The target was a nucleotidyltransferase family protein from Verrucomicrobiales.

Target sequence: MILSQELIHIVNAMANEGIAYAVCGGFAVGLHGYPRMTFDLDLLIQESDVGRFAAAVRPLGFDVVAGTFAFRRGTPQETRFWRVSKHDGPDHLVLDALLVTPVFEKVWQTRQRMEFDGHEVWVVSRDGLAIMKTLSGRAKDLADLKNLGILPGDEEQPEPV

Starting minibinder: MSEKKRKLIEALAELLNEEEAIYLILIYGKDITVHMEKDPRIERKIREIAAKYGDYEVRFTFR

Co-folded model of the target and the binder:
Amino acid sequence: MILSQELIHIVNAMANEGIAYAVCGGFAVGLHGYPRMTFDLDLLIQESDVGRFAAAVRPLGFDVVAGTFAFRRGTPQETRFWRVSKHDGPDHLVLDALLVTPVFEKVWQTRQRMEFDGHEVWVVSRDGLAIMKTLSGRAKDLADLKNLGILPGDEEQPEPV
Amino acid sequence: MSEKKRKLIEALAELLNEEEAIYLILIYGKDITVHMEKDPRIERKIREIAAKYGDYEVRFTFR
Repeated sequence: MILSQELIHIVNAMANEGIAYAVCGGFAVGLHGYPRMTFDLDLLIQESDVGRFAAAVRPLGFDVVAGTFAFRRGTPQETRFWRVSKHDGPDHLVLDALLVTPVFEKVWQTRQRMEFDGHEVWVVSRDGLAIMKTLSGRAKDLADLKNLGILPGDEEQPEPV
Repeated sequence: MSEKKRKLIEALAELLNEEEAIYLILIYGKDITVHMEKDPRIERKIREIAAKYGDYEVRFTFR
């Protein structure tokens, strides 16, 4: 399983279904030219599009739904994501759809088009990444740092919604 | 995560910080994809790191 190919398949499915999105997380950091190692796929989508998103990625093998989760539930810094997995033998590829909430509204509004491997992709802006990185330091719902527990501050686990 | 995989990640992260030619490292299971400027010396280092810590499949995408 090749992460860049999986991203391209997902992006094409989003375009075909007319579902607005933005690539975020560690992949987006790398797309902006900051050297990065990443293990997972993260997209930002409108909460109202979760059903359409789920249907669009299911034919790509993303069919093991974990559900919607929140960090810092009930606070002004609450962030939410919908998680689905694709099985690859003993391994799982996690796809997180971070949901546009008030804390991510500016991130959403500033998303931009970029080119990746000859494909057009929508990506959160550099300013959007800075916002998400700040919130990740508190909510642990951004980027591919969770494998090593490197994030500063208190460690919180997301709660089922 | 296994001790071998943790050491792999640490070695690749160190190389990523040292070599400006590397843009992006993508890791899933036994698959490693490296986006970089073509540089046989760095490609060899990456293959050596991968072989040291397991049977990884290494692919390169050059700009």

All structures and effects on binding described here were predicted by computation, not measured.

The first variant changed Leu24 to Tyr in the binder's first strand, where leucine lay against the target's Phe27 and Arg36. It ranked worse than the starting design, which remained the template, the design on which changes were made. No reliable pose emerged; the large, rigid ring may have fitted poorly.

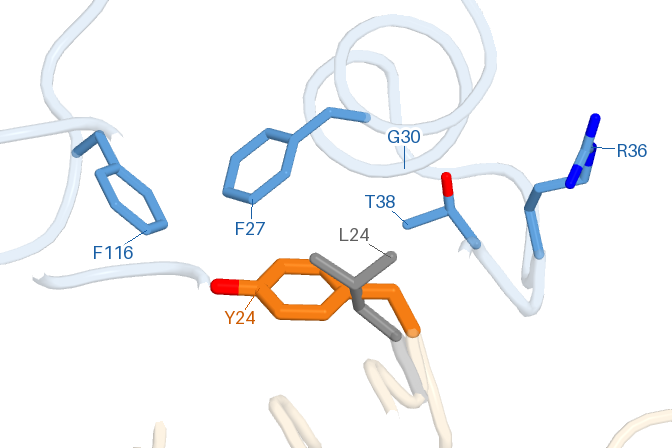
Leu24 to Tyr is shown with the old side chain gray, the new one orange and target residues, including Phe27 and Arg36, blue. These views use one predicted model apiece and draw its polar contacts as dashes; only those that persist from model to model count as bonds in the text.

Leu12 to Lys in the first helix came with Arg59 to His in the third strand, replacing residues that touched target Met37 and Ile2, respectively. The pair was predicted to diminish binding. Its placement was uncertain, though a charge beside nonpolar Met37 was one possible cost.

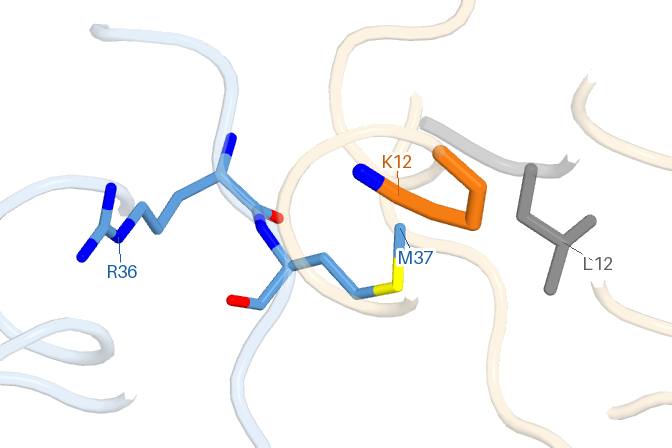
Leu12 to Lys is overlaid on the template's pose beside target Arg36 and Met37.

Ile25 to Met was paired with Arg59 to Tyr. In the first strand, Ile25 touched target Met37 and formed backbone hydrogen bonds with Arg36 and Thr38, while binder Arg59 met target Ile2. The ranking hardly moved. Both replacements kept those contacts, consistent with strand pairing that depended mainly on the backbone.

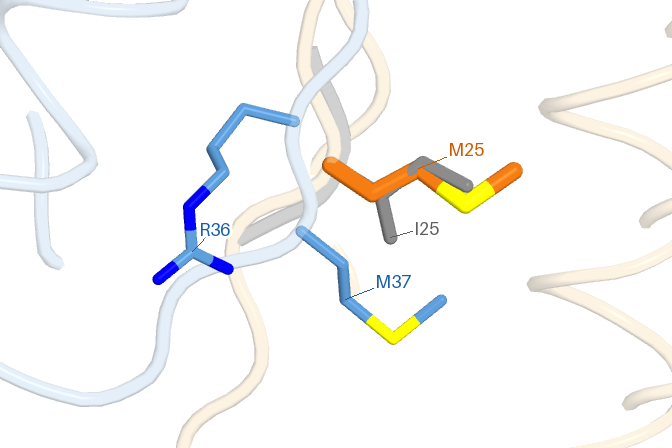
Ile25 to Met appears with target Arg36 and Met37.

Two helix changes followed: Leu12 to Trp, where leucine touched target Met37, and Leu16 to Thr, where it touched target Pro35 and Arg36. This variant came out behind in the prediction. With no dependable pose, crowding by tryptophan could not be distinguished from lost packing at threonine.

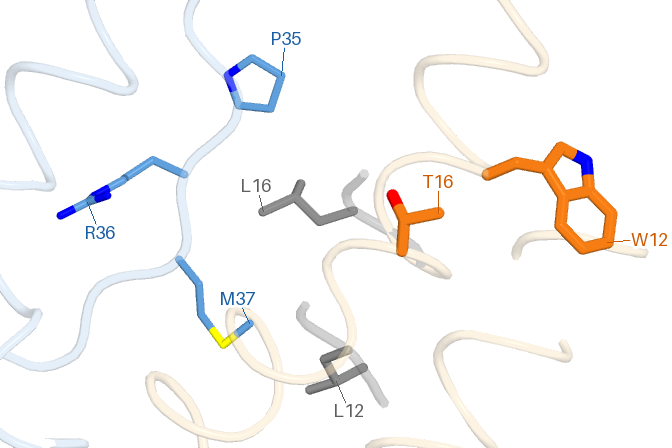
Leu12 to Trp and Leu16 to Thr are overlaid on the template's pose near target Pro35, Arg36 and Met37.

Leu24 to Val shortened the side chain facing target Phe27 and Arg36, while Thr33 to Trp enlarged a second-strand residue that grazed target Ile2. The combination ranked lower. It could not be placed reliably, leaving the cause unclear.

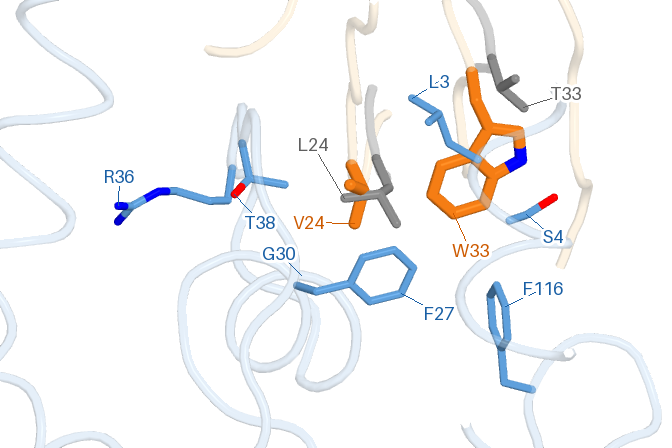
Leu24 to Val and Thr33 to Trp are drawn with target Leu3, Phe27 and Arg36.

Leu24 to His, again facing target Phe27 and Arg36, accompanied His35 to Ala, which removed a second-strand ring resting on target Phe116. The variant ranked about level with the template. Its pose was uncertain, however, so this was weak evidence of tolerance.

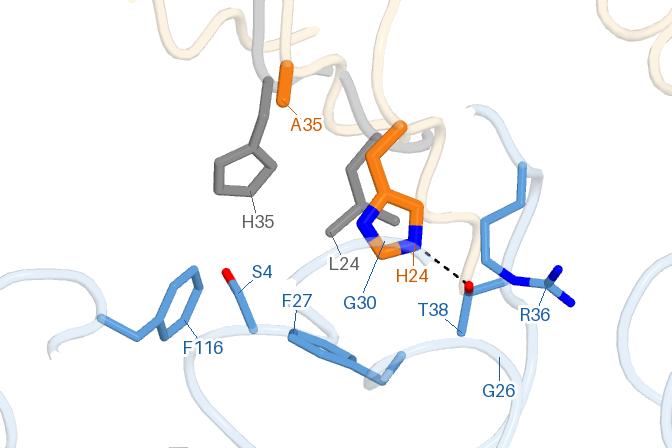
Leu24 to His and His35 to Ala appear near target Phe27, Arg36 and Phe116.

Ala13 to Arg altered a helix residue just within reach of target Met37, and Arg59 to Lys altered one touching target Ile2. Predicted binding was essentially unchanged. Arg13 stayed peripheral and Lys59 held no stable contact, while binder Asp31 gained packing against target Met1 and Ile2, perhaps compensating.

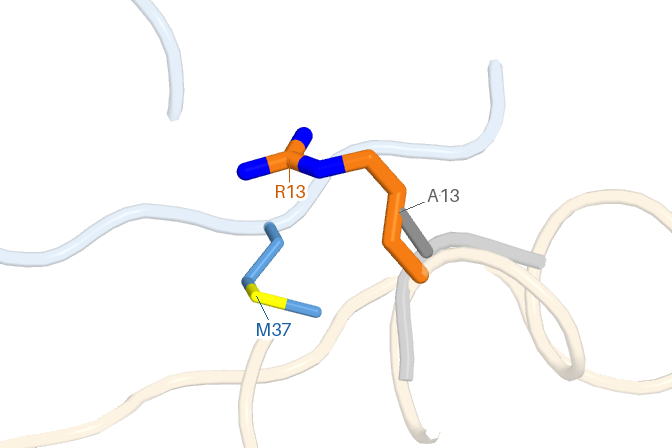
Ala13 to Arg is shown beside target Met37.

Tyr23 to Leu changed a first-strand residue whose backbone bonded to target Arg36. It was predicted to boost binding and became the template. Leucine kept that bond and reached target Gly33, while binder Leu24, Asp31 and Thr61 gained packing against target Gly30, Met1 and Asp117, respectively. Removing the bulky ring may have let the sheet settle closer.

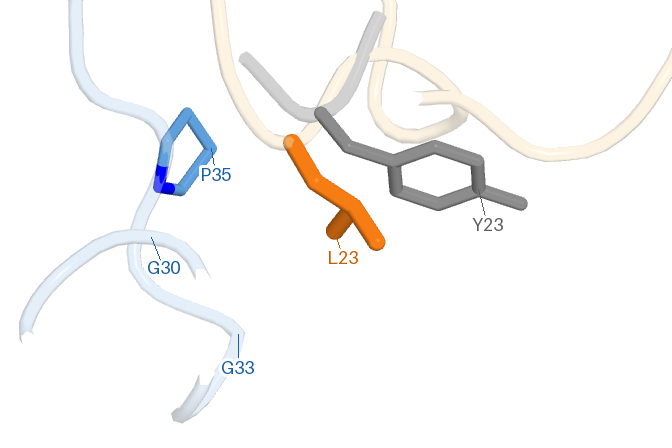
Tyr23 to Leu appears with target Gly30, Gly33 and Pro35.

Next came Ala13 to Tyr in the helix and Gly29 to Ala in a loop, at sites that only brushed target Met37 and Asp91, respectively. The variant ranked about the same as the new template. Tyr13 now lay against Met37, but binder Asp31 lost its packing on target Met1, so gains and losses may have cancelled.

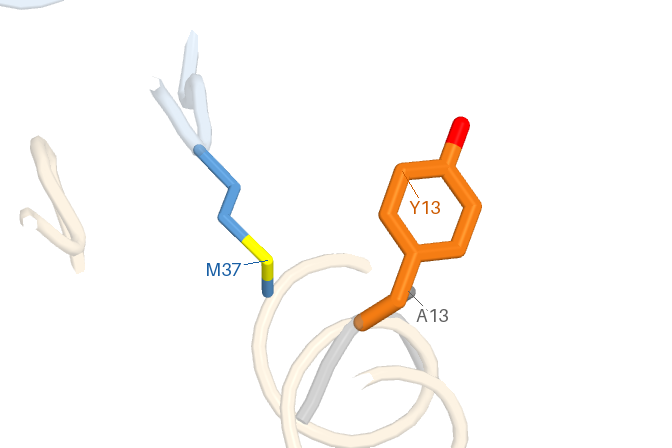
Ala13 to Tyr is drawn beside target Met37.

Leu23 to Pro was combined with Leu24 to Met. Leu23 had contacted target Gly33 and Arg36, and Leu24 target Phe27 and Gly30. The pair was predicted to bind worse. Met24 additionally reached target Phe116, but Pro23 lost the backbone bond to Arg36 and binder Leu16 also lost contact with it, suggesting a disturbed strand edge.

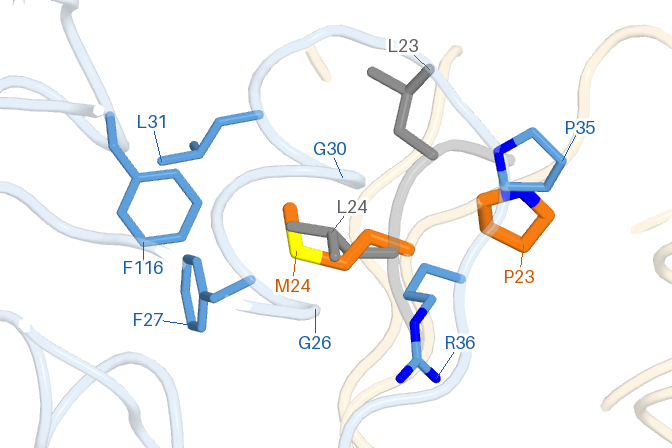
Leu23 to Pro and Leu24 to Met are shown with target Phe27, Pro35, Arg36 and Phe116.

Leu26 to Gln replaced a first-strand side chain nestled among target Leu3, Ser4 and Phe27. It ranked worse, and no trustworthy pose was found. A polar amide probably suited this largely hydrophobic patch poorly.

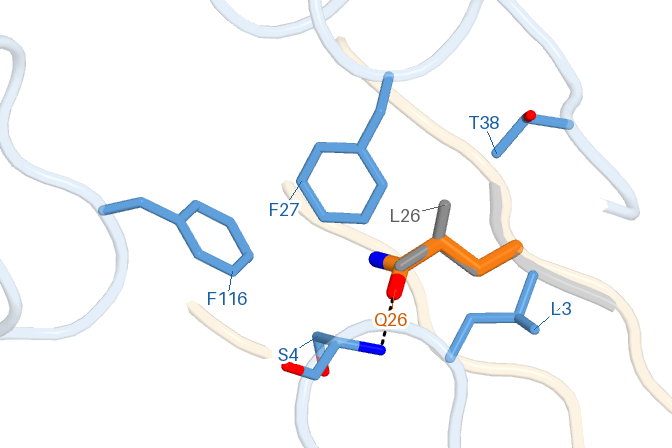
Leu26 to Gln appears among target Leu3, Ser4 and Phe27.

Leu23 to Pro was then tried alone, at the site contacting target Gly33 and Arg36. It came out about even with the template. The Gly33 contact disappeared but the backbone bond survived, presumably through proline's carbonyl, since proline has no amide hydrogen. The earlier setback therefore seemed to involve Met24 or the combination.

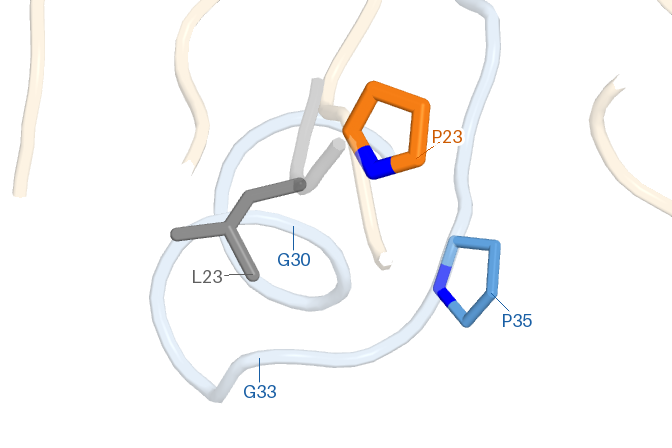
Leu23 to Pro is drawn with target Gly30, Gly33 and Pro35.

Leu23 to Met put a more flexible chain at the same site beside target Gly33 and Arg36. The ranking again held steady. Only the backbone bond remained, suggesting that removing tyrosine had mattered more than touching Gly33.

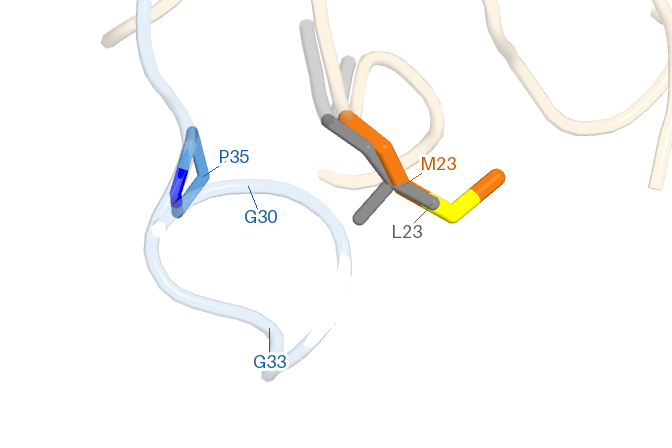
Leu23 to Met is shown near target Gly30, Gly33 and Pro35.

Tyr28 to Ala came with His35 to Tyr. From the first strand, Tyr28 spread across target Met1, Leu3, Asp88, Asp91, His92 and Leu93 and hydrogen-bonded to the His92 backbone; binder His35 rested on target Phe116. The variant ranked far higher and became the template. Ala28 retained only Met1 and Leu3, while Tyr35 kept Phe116 and added packing and a hydrogen bond to target Asp117. That bond, relief of crowding at position 28, or both could have been responsible, as neither change was tested alone.

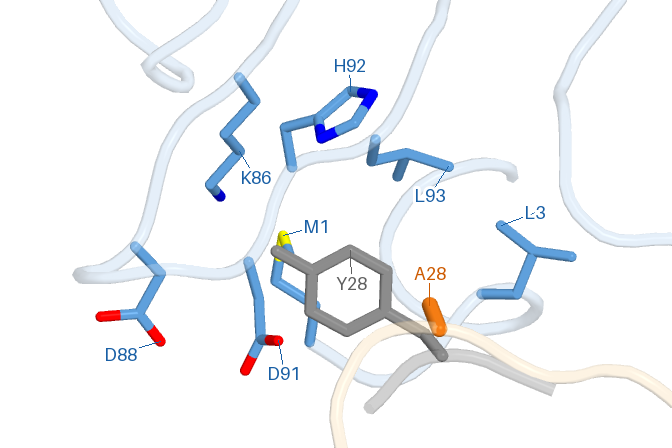
Tyr28 to Ala appears with target Met1, Leu3, Asp88, Asp91, His92 and Leu93.

Ile9 to Arg changed a helix residue touching target Phe39 and Leu148, alongside Leu24 to Asn, where leucine met target Phe27 and Arg36. The prediction showed little difference. Arg9 lay against target Met37 and Phe39, probably using its aliphatic stem. Asn24 made only glancing contacts and binder Leu23 lost its backbone bond, losses that left the even result unexplained.

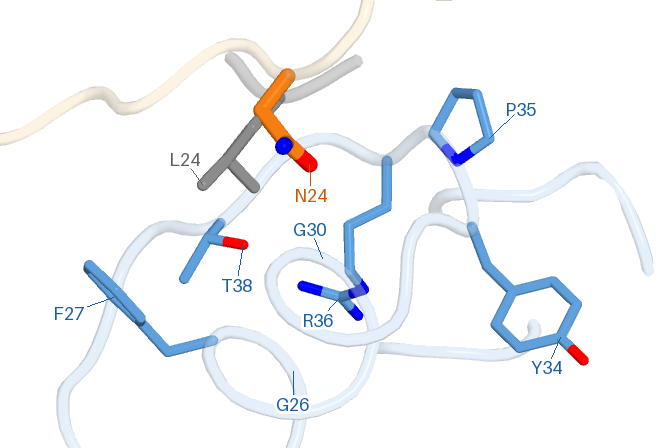
Leu24 to Asn is drawn near target Gly30, Tyr34, Pro35 and Arg36.

Ile9 to Val and Leu16 to Asp altered the helix where Ile9 met target Phe39 and Leu148, and Leu16 met target Pro35 and Arg36. This variant fell far behind in the prediction. Val9 touched target Met37 and Phe39, but Asp16 scarcely reached the target and binder Leu23 lost its backbone bond. A short, charged residue replacing hydrophobic packing was a plausible cause, though valine may have contributed.

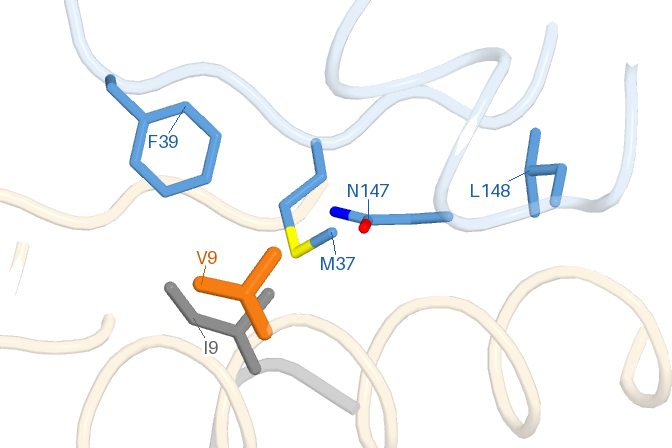
Ile9 to Val is shown with target Met37, Phe39 and Leu148.

Leu24 to Met returned with Thr61 to Lys. Leu24 lay against target Phe27 and Arg36, while Thr61, in the third strand, grazed target Asp117. The pair ranked better and was kept. Met24 settled against target Gly30 instead, Lys61 remained marginal and binder Leu23 lost its backbone bond. These contacts did not explain the gain, although lysine may have been attracted to Asp117's negative charge.

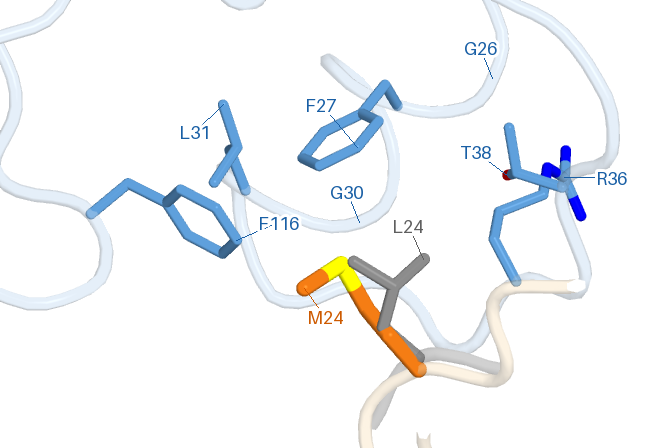
Leu24 to Met appears with target Phe27, Gly30 and Arg36.

That variant was the best overall, ranking far above the start with a confidently predicted interface. It carried Tyr23 to Leu, Leu24 to Met, Tyr28 to Ala, His35 to Tyr and Thr61 to Lys.

Final sequence: MSEKKRKLIEALAELLNEEEAILMILIAGKDITVYMEKDPRIERKIREIAAKYGDYEVRFKFR

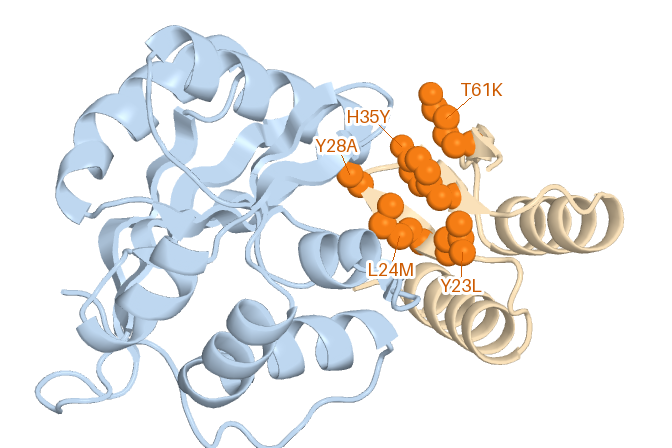
The final complex is shown with the target pale blue, the binder pale orange and the changed side chains as orange spheres.

The predictions favored a binder strand paired through the backbones of Ile25 and Ile27 with target Arg36 and Thr38, surrounded by hydrophobic side chains. Binder Leu26 covered target Leu3 and Phe27, while Ile9 and Leu16 on the helix covered target Phe39 and Pro35 through Met37. Binder Asp31 and Arg59 held the target's Met1 and Ile2, with position 59 accepting tyrosine or lysine in paired changes.

On the binder, the preferred pattern included a nonaromatic, nonpolar residue at 23 and a small residue at 28 together with tyrosine at 35, which reached target Phe116 and Asp117. Position 24 depended on context, with methionine favored only in the later template alongside Lys61. The choices to avoid were tyrosine at 24, glutamine at 26 and, less certainly because they came in pairs, short polar or acidic residues at 16 and lysine or tryptophan at 12.